# Shaping a minibinder around a tryptophan on phosphoglycolate phosphatase

A tryptophan, with its broad indole ring, sits on a helix of the target, a bacterial phosphoglycolate phosphatase. A 65-residue minibinder lays two helices against this helix and the neighboring loops. All structures and binding outcomes here come from computer prediction, not measurement.

Target sequence: MRSETRWTHVIFDLDGTLVDTVRDIAAALNYALVQHGLSPLSIAQVRAIIGEGARRLVEQALPPHEAQRVDSVLEEFLHYYRSHVADHTQPYPGVRELLRTLAQHGVVHSVLTNKPEDLTRQILARLDLTECFAAVCGGDTLPQRKPDPAGVWHLCTMVGRQPRETLLVGDSGIDRTTAEAAGTSFCAALWGYRPHEIADCPLKAAEPGDLLSIVLAARP

Starting binder: DLSELYREIRELNRKINRARRRARDSDGDDSDKLEKEIEKLEKKFFRLFREYLKEVRRAKRKRAI

Co-folded model of the target and the binder:
Amino acid sequence: MRSETRWTHVIFDLDGTLVDTVRDIAAALNYALVQHGLSPLSIAQVRAIIGEGARRLVEQALPPHEAQRVDSVLEEFLHYYRSHVADHTQPYPGVRELLRTLAQHGVVHSVLTNKPEDLTRQILARLDLTECFAAVCGGDTLPQRKPDPAGVWHLCTMVGRQPRETLLVGDSGIDRTTAEAAGTSFCAALWGYRPHEIADCPLKAAEPGDLLSIVLAARP
Amino acid sequence: DLSELYREIRELNRKINRARRRARDSDGDDSDKLEKEIEKLEKKFFRLFREYLKEVRRAKRKRAI
Repeated sequence: MRSETRWTHVIFDLDGTLVDTVRDIAAALNYALVQHGLSPLSIAQVRAIIGEGARRLVEQALPPHEAQRVDSVLEEFLHYYRSHVADHTQPYPGVRELLRTLAQHGVVHSVLTNKPEDLTRQILARLDLTECFAAVCGGDTLPQRKPDPAGVWHLCTMVGRQPRETLLVGDSGIDRTTAEAAGTSFCAALWGYRPHEIADCPLKAAEPGDLLSIVLAARP
Repeated sequence: DLSELYREIRELNRKINRARRRARDSDGDDSDKLEKEIEKLEKKFFRLFREYLKEVRRAKRKRAI
């Protein structure tokens, strides 16, 4: 039996990779926009701007002439979202079984997201996923956020793994850039929000279950 | 200064990546020498990064207010 996995540490993005959060993010964003007399965004519009953190989300949602309102809209968004963080949010099909199976083979999991750490932990707790992850790095855990590699290095330090033992899994170009900067391998999660940004990646999965064969393959 | 320390860490990471590329393109004894160099650089990298993390945590705890 081959006893070694190709990677011993997997870092996952949250939104668009582990969990489908677009409905709850859109509800909170549109609540904040409407409270400010602004038109709501469609789900498609919101999906296109998820991944760069809450402040950047609000910046992209506002017309340029409303840019001075970013702080108040952001405050209202976060206020609403904290109370509604997991009303509709669910793991993507196959994620729970993926995490369980990889852990049975000794793979350690971590989360790297530009979402605030406290909200990330709340989502994981509400979905009974907290114990699946040895470490969590949110958008405010460090002074840097994706695509800066600091979060990857932080997670590697916390779990005692090197970047070369680590696979970063994400659904956007930001995740690919982060992996390249950090010295990890990258696998595109094509089921998420921005598959067009990563469709040309040499390592990719159409659904979470595809990661089993990718991660558990024998070392070359 | 935290910014300066982090810049040092980023430069060391680039040095490690350059050494890894050279090691892939090398054979035998040259590859072994580069791997030892890489291990030494990696130890320094993680030592500096752990120090950076301690300073970040200290800065967060010392927010007065």

The tryptophan is W153. Residues numbered 140 and above belong to the target, and the lower numbers to the binder. Each candidate is compared with the parent sequence, the best design so far, and succeeds it only if predicted to bind better.

## R10Q+F45W

Problem: On the binder's first helix, R10 forms a salt bridge with target D148 and touches P149 and W153. On the second, F45 rests against W153. R10Q+F45W: keep or toss, binding-wise?

Solution: Toss; predicted binding worsens sharply. Q10 only grazes D148, while W45 still meets W153. The lost charge pair or the bulkier ring could be responsible.

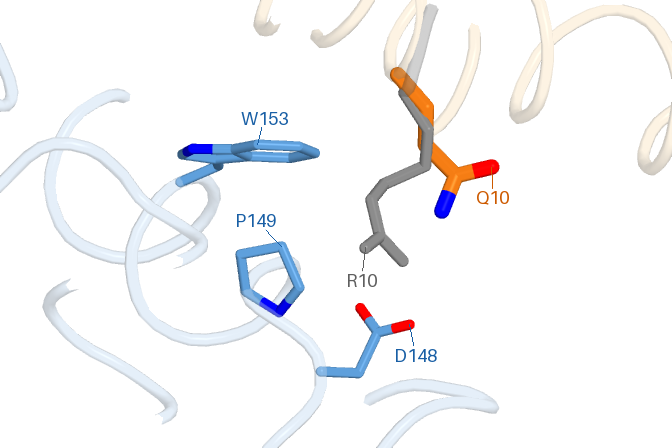
R10Q beside target D148, P149 and W153, with the old side chain gray, the new one orange and target residues blue. Here and below, any dashes link polar atoms that lie close in one sampled model; the discussion ignores those that don't recur across predictions.

## R10Y

Problem: R10 reaches target D148, P149 and W153. What's the binding verdict on R10Y?

Solution: Indifferent: no real change is predicted. Y10 touches only P149, so the salt bridge appears dispensable. That shifts suspicion in the previous candidate toward F45W.

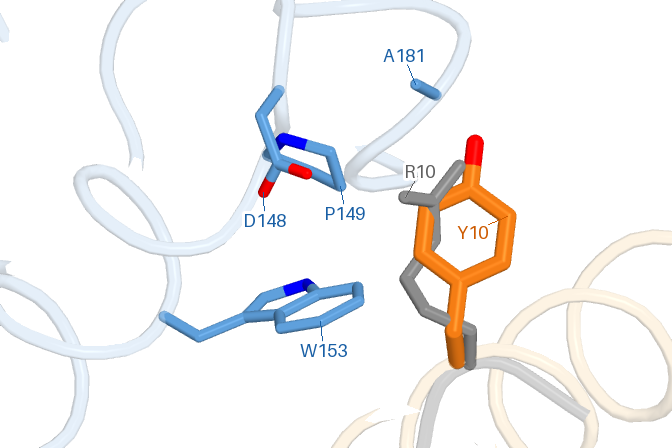
R10Y with target D148, P149, W153 and A181.

## L53F

Problem: L53, on the second helix, contacts target H154 and T157. Does L53F make this a better binder?

Solution: Yes, by prediction it does. F53 keeps H154 and trades T157 for T141 and L142. The larger ring probably spans the space between the target's helix and loop better. R10's salt bridge disappears, yet L53F joins the parent sequence.

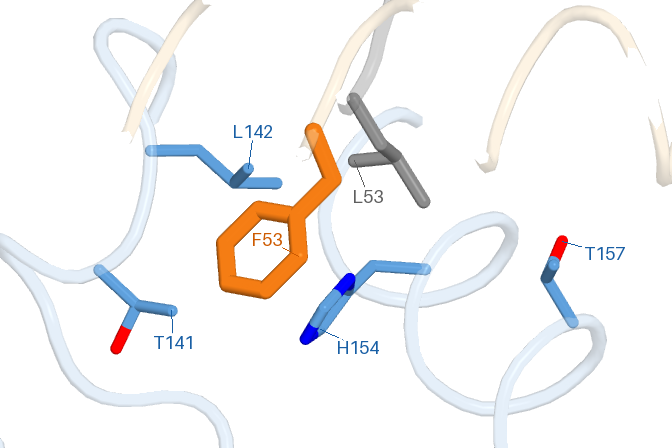
L53F with target T141, L142, H154 and T157.

## N13W

Problem: N13, on the first helix, touches target W153. True or false: N13W changes predicted binding very little.

Solution: True. W13 adds P163, A182 and a hydrogen bond to the A181 backbone. Binder Y6, however, loses its bond to the A150 backbone, so gains and losses may cancel.

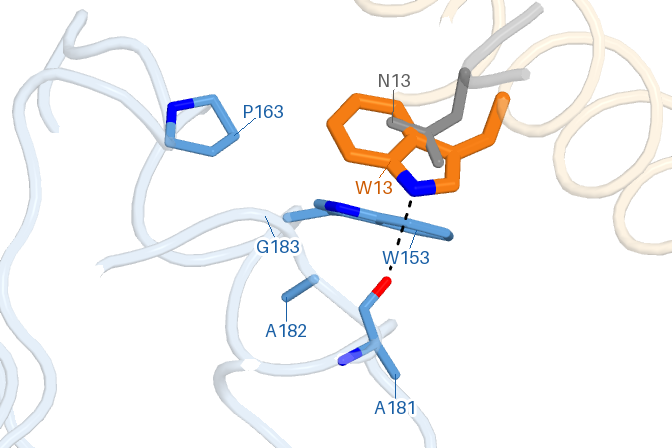
N13W with target W153, P163, A181, A182 and G183.

## R20K+F45W

Problem: R20, on the first helix, lies against the like-charged target R164, and F45 meets W153. Is R20K+F45W likely to make the binder stickier?

Solution: No, it is predicted to be far less sticky. K20 has no steady contact, and W45 stays on W153. F45W again accompanies a large loss, suggesting that indole fits poorly here, though R20K may contribute.

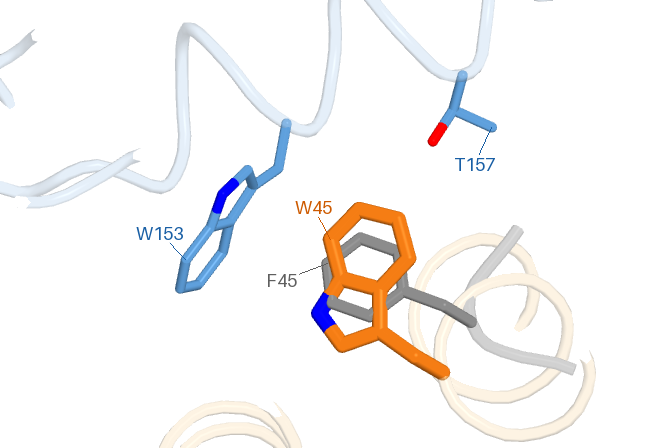
F45W with target W153 and T157.

## F49M

Problem: F49, on the second helix, covers target A150, W153, H154 and T157. F49M: keep or toss?

Solution: Either would do, as predicted binding is unaffected, so the parent sequence stands. M49 retains all but A150. A flexible, nonpolar chain can apparently stand in for the ring.

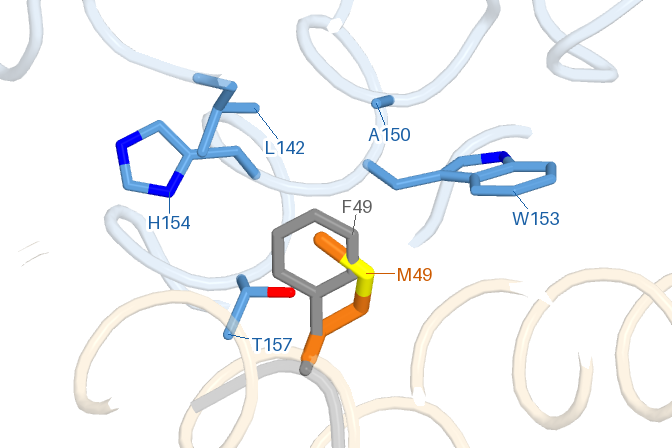
F49M with target L142, A150, W153, H154 and T157.

## N17M+R63G

Problem: Neither N17, on the first helix, nor R63, in the binder's tail, steadily touches the target. What's the verdict on N17M+R63G?

Solution: Favorable: stronger predicted binding, and both replacements enter the parent sequence. M17 settles against target G183, while G63 makes no steady contact. Binder R20 gains a hydrogen bond to the G183 backbone, and E35 a salt bridge with R164. This edge may fit better, but neither replacement can be credited alone.

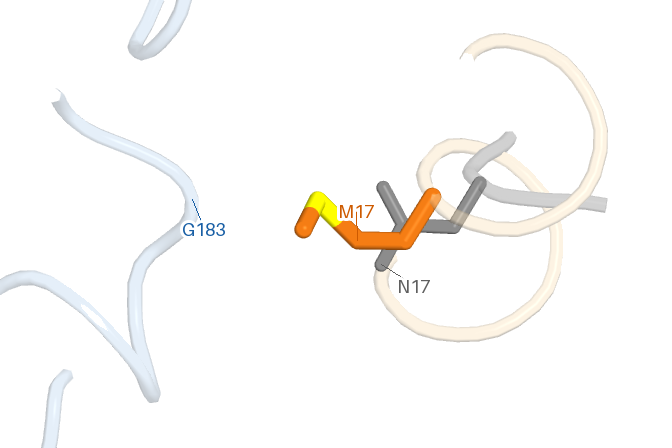
N17M with target G183.

## I9V+R20M

Problem: I9, on the first helix, touches target W153. R20 lies along R164 and bonds to the G183 backbone. Does I9V+R20M make a better binder?

Solution: No, it is predicted to be no different. V9 still reaches W153, and M20 keeps R164 without the hydrogen bond, which therefore seems optional.

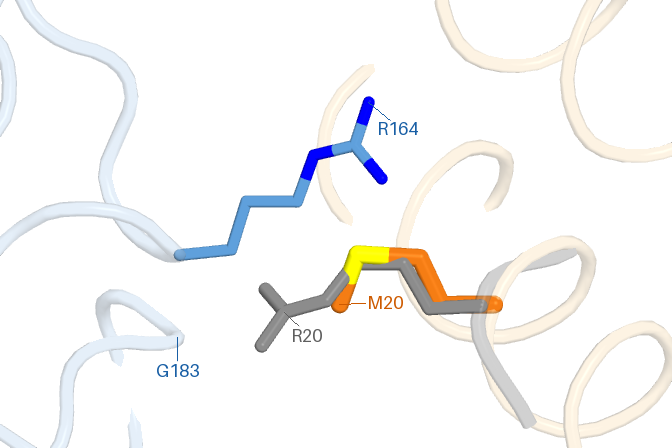
R20M with target R164 and G183.

## F46L

Problem: F46, on the second helix, spreads over target C156, T157, G160, R161 and Q162. True or false: F46L changes predicted binding very little.

Solution: True. L46 holds C156, T157 and Q162. Nonpolar cover of this smaller patch seems sufficient.

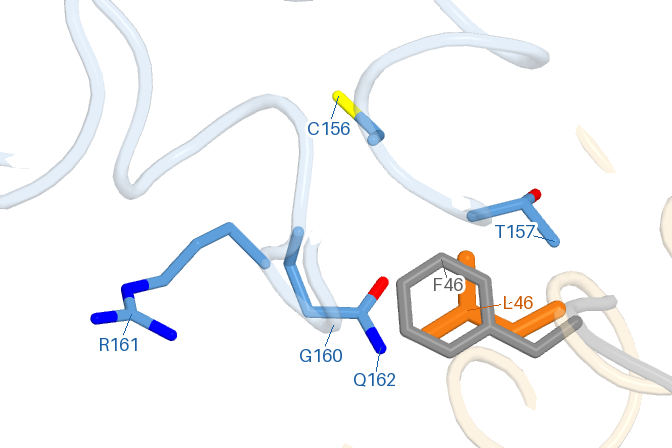
F46L with target C156, T157, G160, R161 and Q162.

## R50Q

Problem: R50, on the second helix, leans on target T157. Is R50Q likely to make the binder stickier?

Solution: No, binding is likely unchanged in the model. Q50 also touches T157, suggesting that this contact needs no charge.

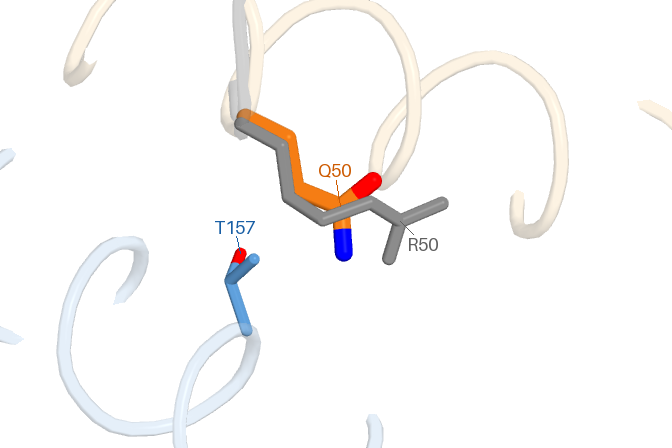
R50Q with target T157.

## F45A+F46N

Problem: F45 meets target W153, and F46 covers the stretch from C156 to Q162. F45A+F46N: keep or toss?

Solution: Toss; predicted binding worsens greatly. The binder cannot be placed reliably, so its new contacts are unknown. Losing both rings probably strips too much nonpolar surface from the interface.

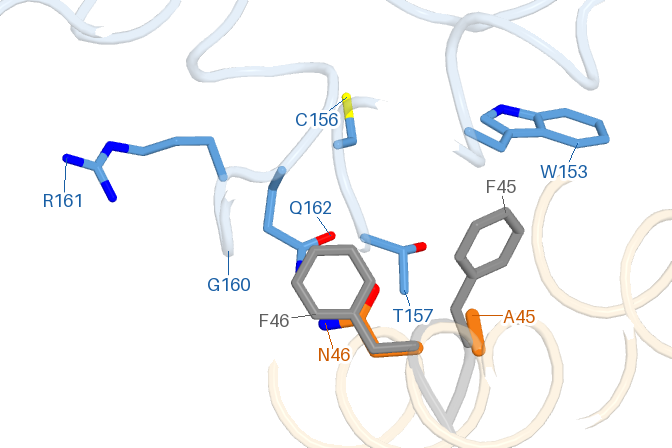
F45A+F46N laid onto the parent's pose, with target W153, C156, T157, G160, R161 and Q162.

## M17Y+E42Y

Problem: M17 touches target G183. E42, on the second helix, contacts Q162 and forms a salt bridge with R164. What's the verdict on M17Y+E42Y?

Solution: Indifferent: no real change is computed. Y17 has no steady partner, and Y42 lies against Q162 and P163. Binder E39 picks up a salt bridge with R164, perhaps compensating for E42.

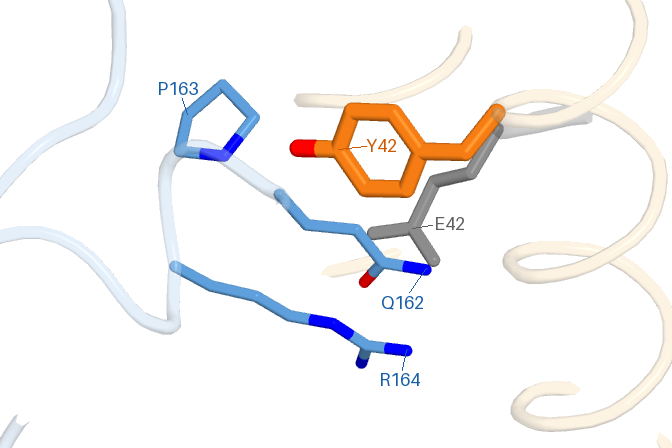
E42Y with target Q162, P163 and R164.

## F53L

Problem: F53 sits against target L142 and H154. Does F53L make a better binder?

Solution: No, a worse one by prediction. L53 touches only T157, and the return of R10's salt bridge does not rescue it. This supports the idea that the ring's reach toward the loop matters.

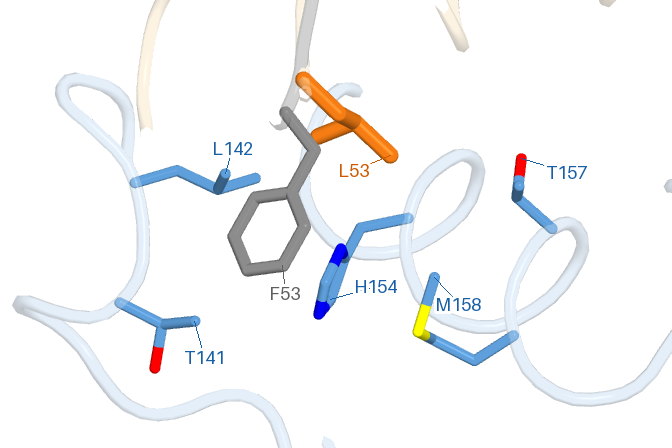
F53L with target T141, L142, H154, T157 and M158.

## R50K

Problem: R50 contacts target T157. True or false: R50K changes predicted binding very little.

Solution: True. K50 preserves the contact. Arginine, glutamine and lysine all seem to offer enough length to lie against T157.

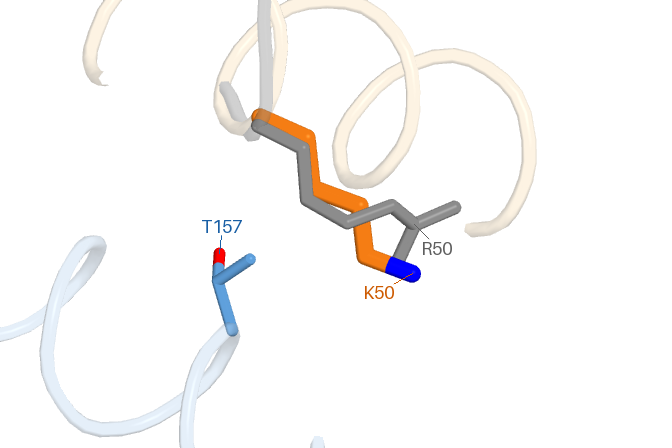
R50K with target T157.

## F46Q+F53L

Problem: F46 covers the target patch from C156 to Q162, while F53 meets L142 and H154. Is F46Q+F53L likely to make the binder stickier?

Solution: No, it is modelled as less sticky. Q46 merely brushes Q162, and L53 shifts to T157. Since F53L alone already costs predicted binding, the share owed to F46Q is unclear.

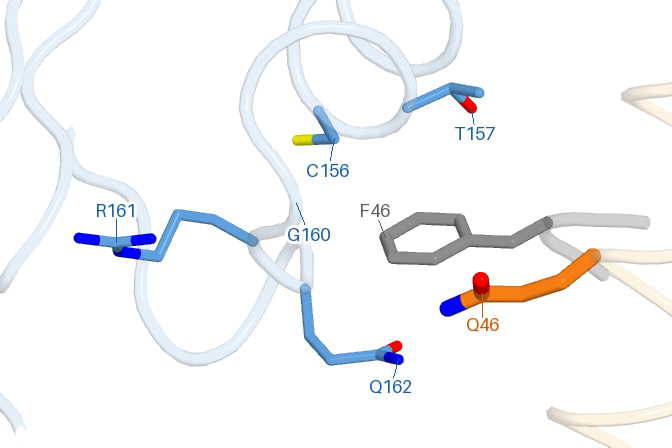
F46Q with target C156, T157, G160, R161 and Q162.

## F45W+F49V

Problem: F45 and F49 both contact target W153, and F49 also meets H154. F45W+F49V: keep or toss?

Solution: Toss; predicted binding falls steeply. W45 touches W153 and P163, while V49 keeps W153 but swaps H154 for T157. Valine may be too short, and every candidate with F45W fares much worse, although that replacement is never tested alone.

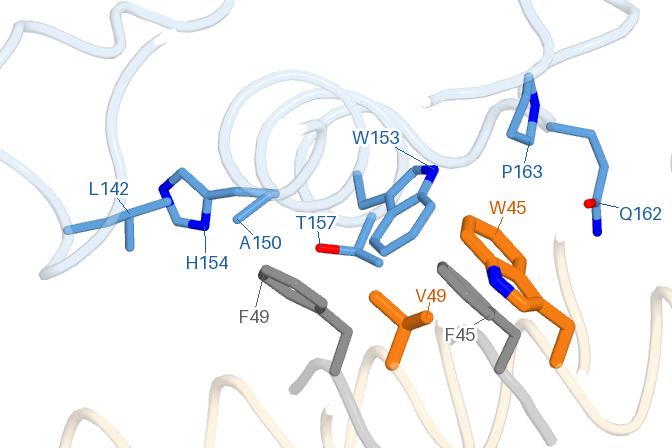
F45W+F49V with target L142, A150, W153, H154, T157, Q162 and P163.

## F49H

Problem: F49 lies against target W153 and H154. What's the verdict on F49H?

Solution: Unfavorable: weaker predicted binding. H49 keeps both, adds T157 and hydrogen-bonds to H154, but the R20–G183 bond and E35–R164 salt bridge vanish. Since methionine is tolerated here, the likely cost is burying a polar ring.

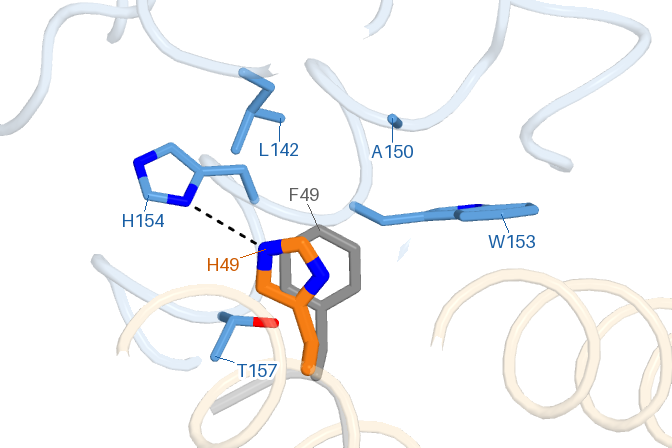
F49H with target L142, A150, W153, H154 and T157.

## F46H+Y52F

Problem: F46 covers the target patch from C156 to Q162, and Y52, on the second helix, hydrogen-bonds to Q144. Does F46H+Y52F make a better binder?

Solution: No, a far worse one by prediction. H46 touches T157 and bonds to Q162. F52, lacking the hydroxyl, only skims L142, P143 and Q144. Reduced nonpolar cover, the missing Q144 bond or both could explain the loss.

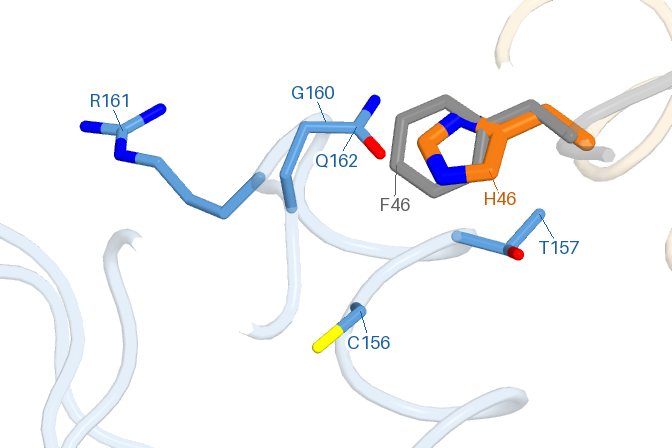
F46H with target C156, T157, G160, R161 and Q162.

## What this target wants from a binder

The best design carries N17M+L53F+R63G. Its interface is confidently modelled, and its predicted binding is far better than that of the starting binder.

Final binder: DLSELYREIRELNRKIMRARRRARDSDGDDSDKLEKEIEKLEKKFFRLFREYFKEVRRAKRKGAI

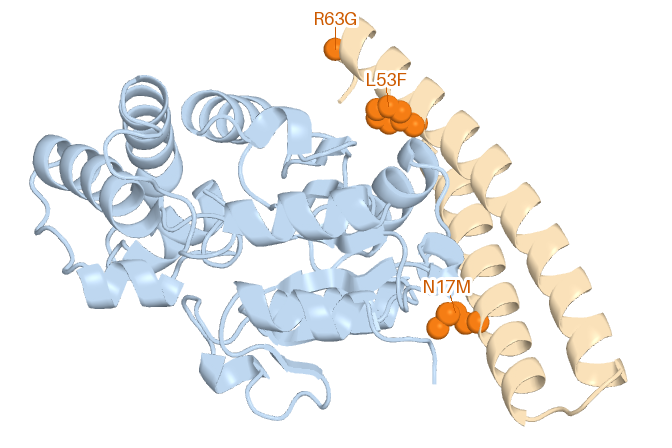
The final complex, with the target pale blue, the binder pale orange and side chains that differ from the start as orange spheres.

The predictions favor a nonpolar face on the binder's second helix, set against target W153 and its neighbors. That means phenylalanine at 45, phenylalanine or leucine at 46, and phenylalanine or methionine at 49. At 53, phenylalanine outdoes leucine and reaches L142 and H154.

Around this core, binder Y6 hydrogen-bonds to D148 and the A150 backbone, Y52 to Q144, and K60 to the D140 and T141 backbone, while E35 and E42 pair with R164. None of these is tested alone. N17M and R63G are favored as a pair. Positions 10, 13 and 50 tolerate other side chains without predicted gain.

The predictions argue against histidine at 49 and leucine at 53. On the weaker evidence of paired replacements, they also discourage tryptophan or alanine at 45, polar side chains at 46, valine at 49 and loss of the Y52 hydroxyl.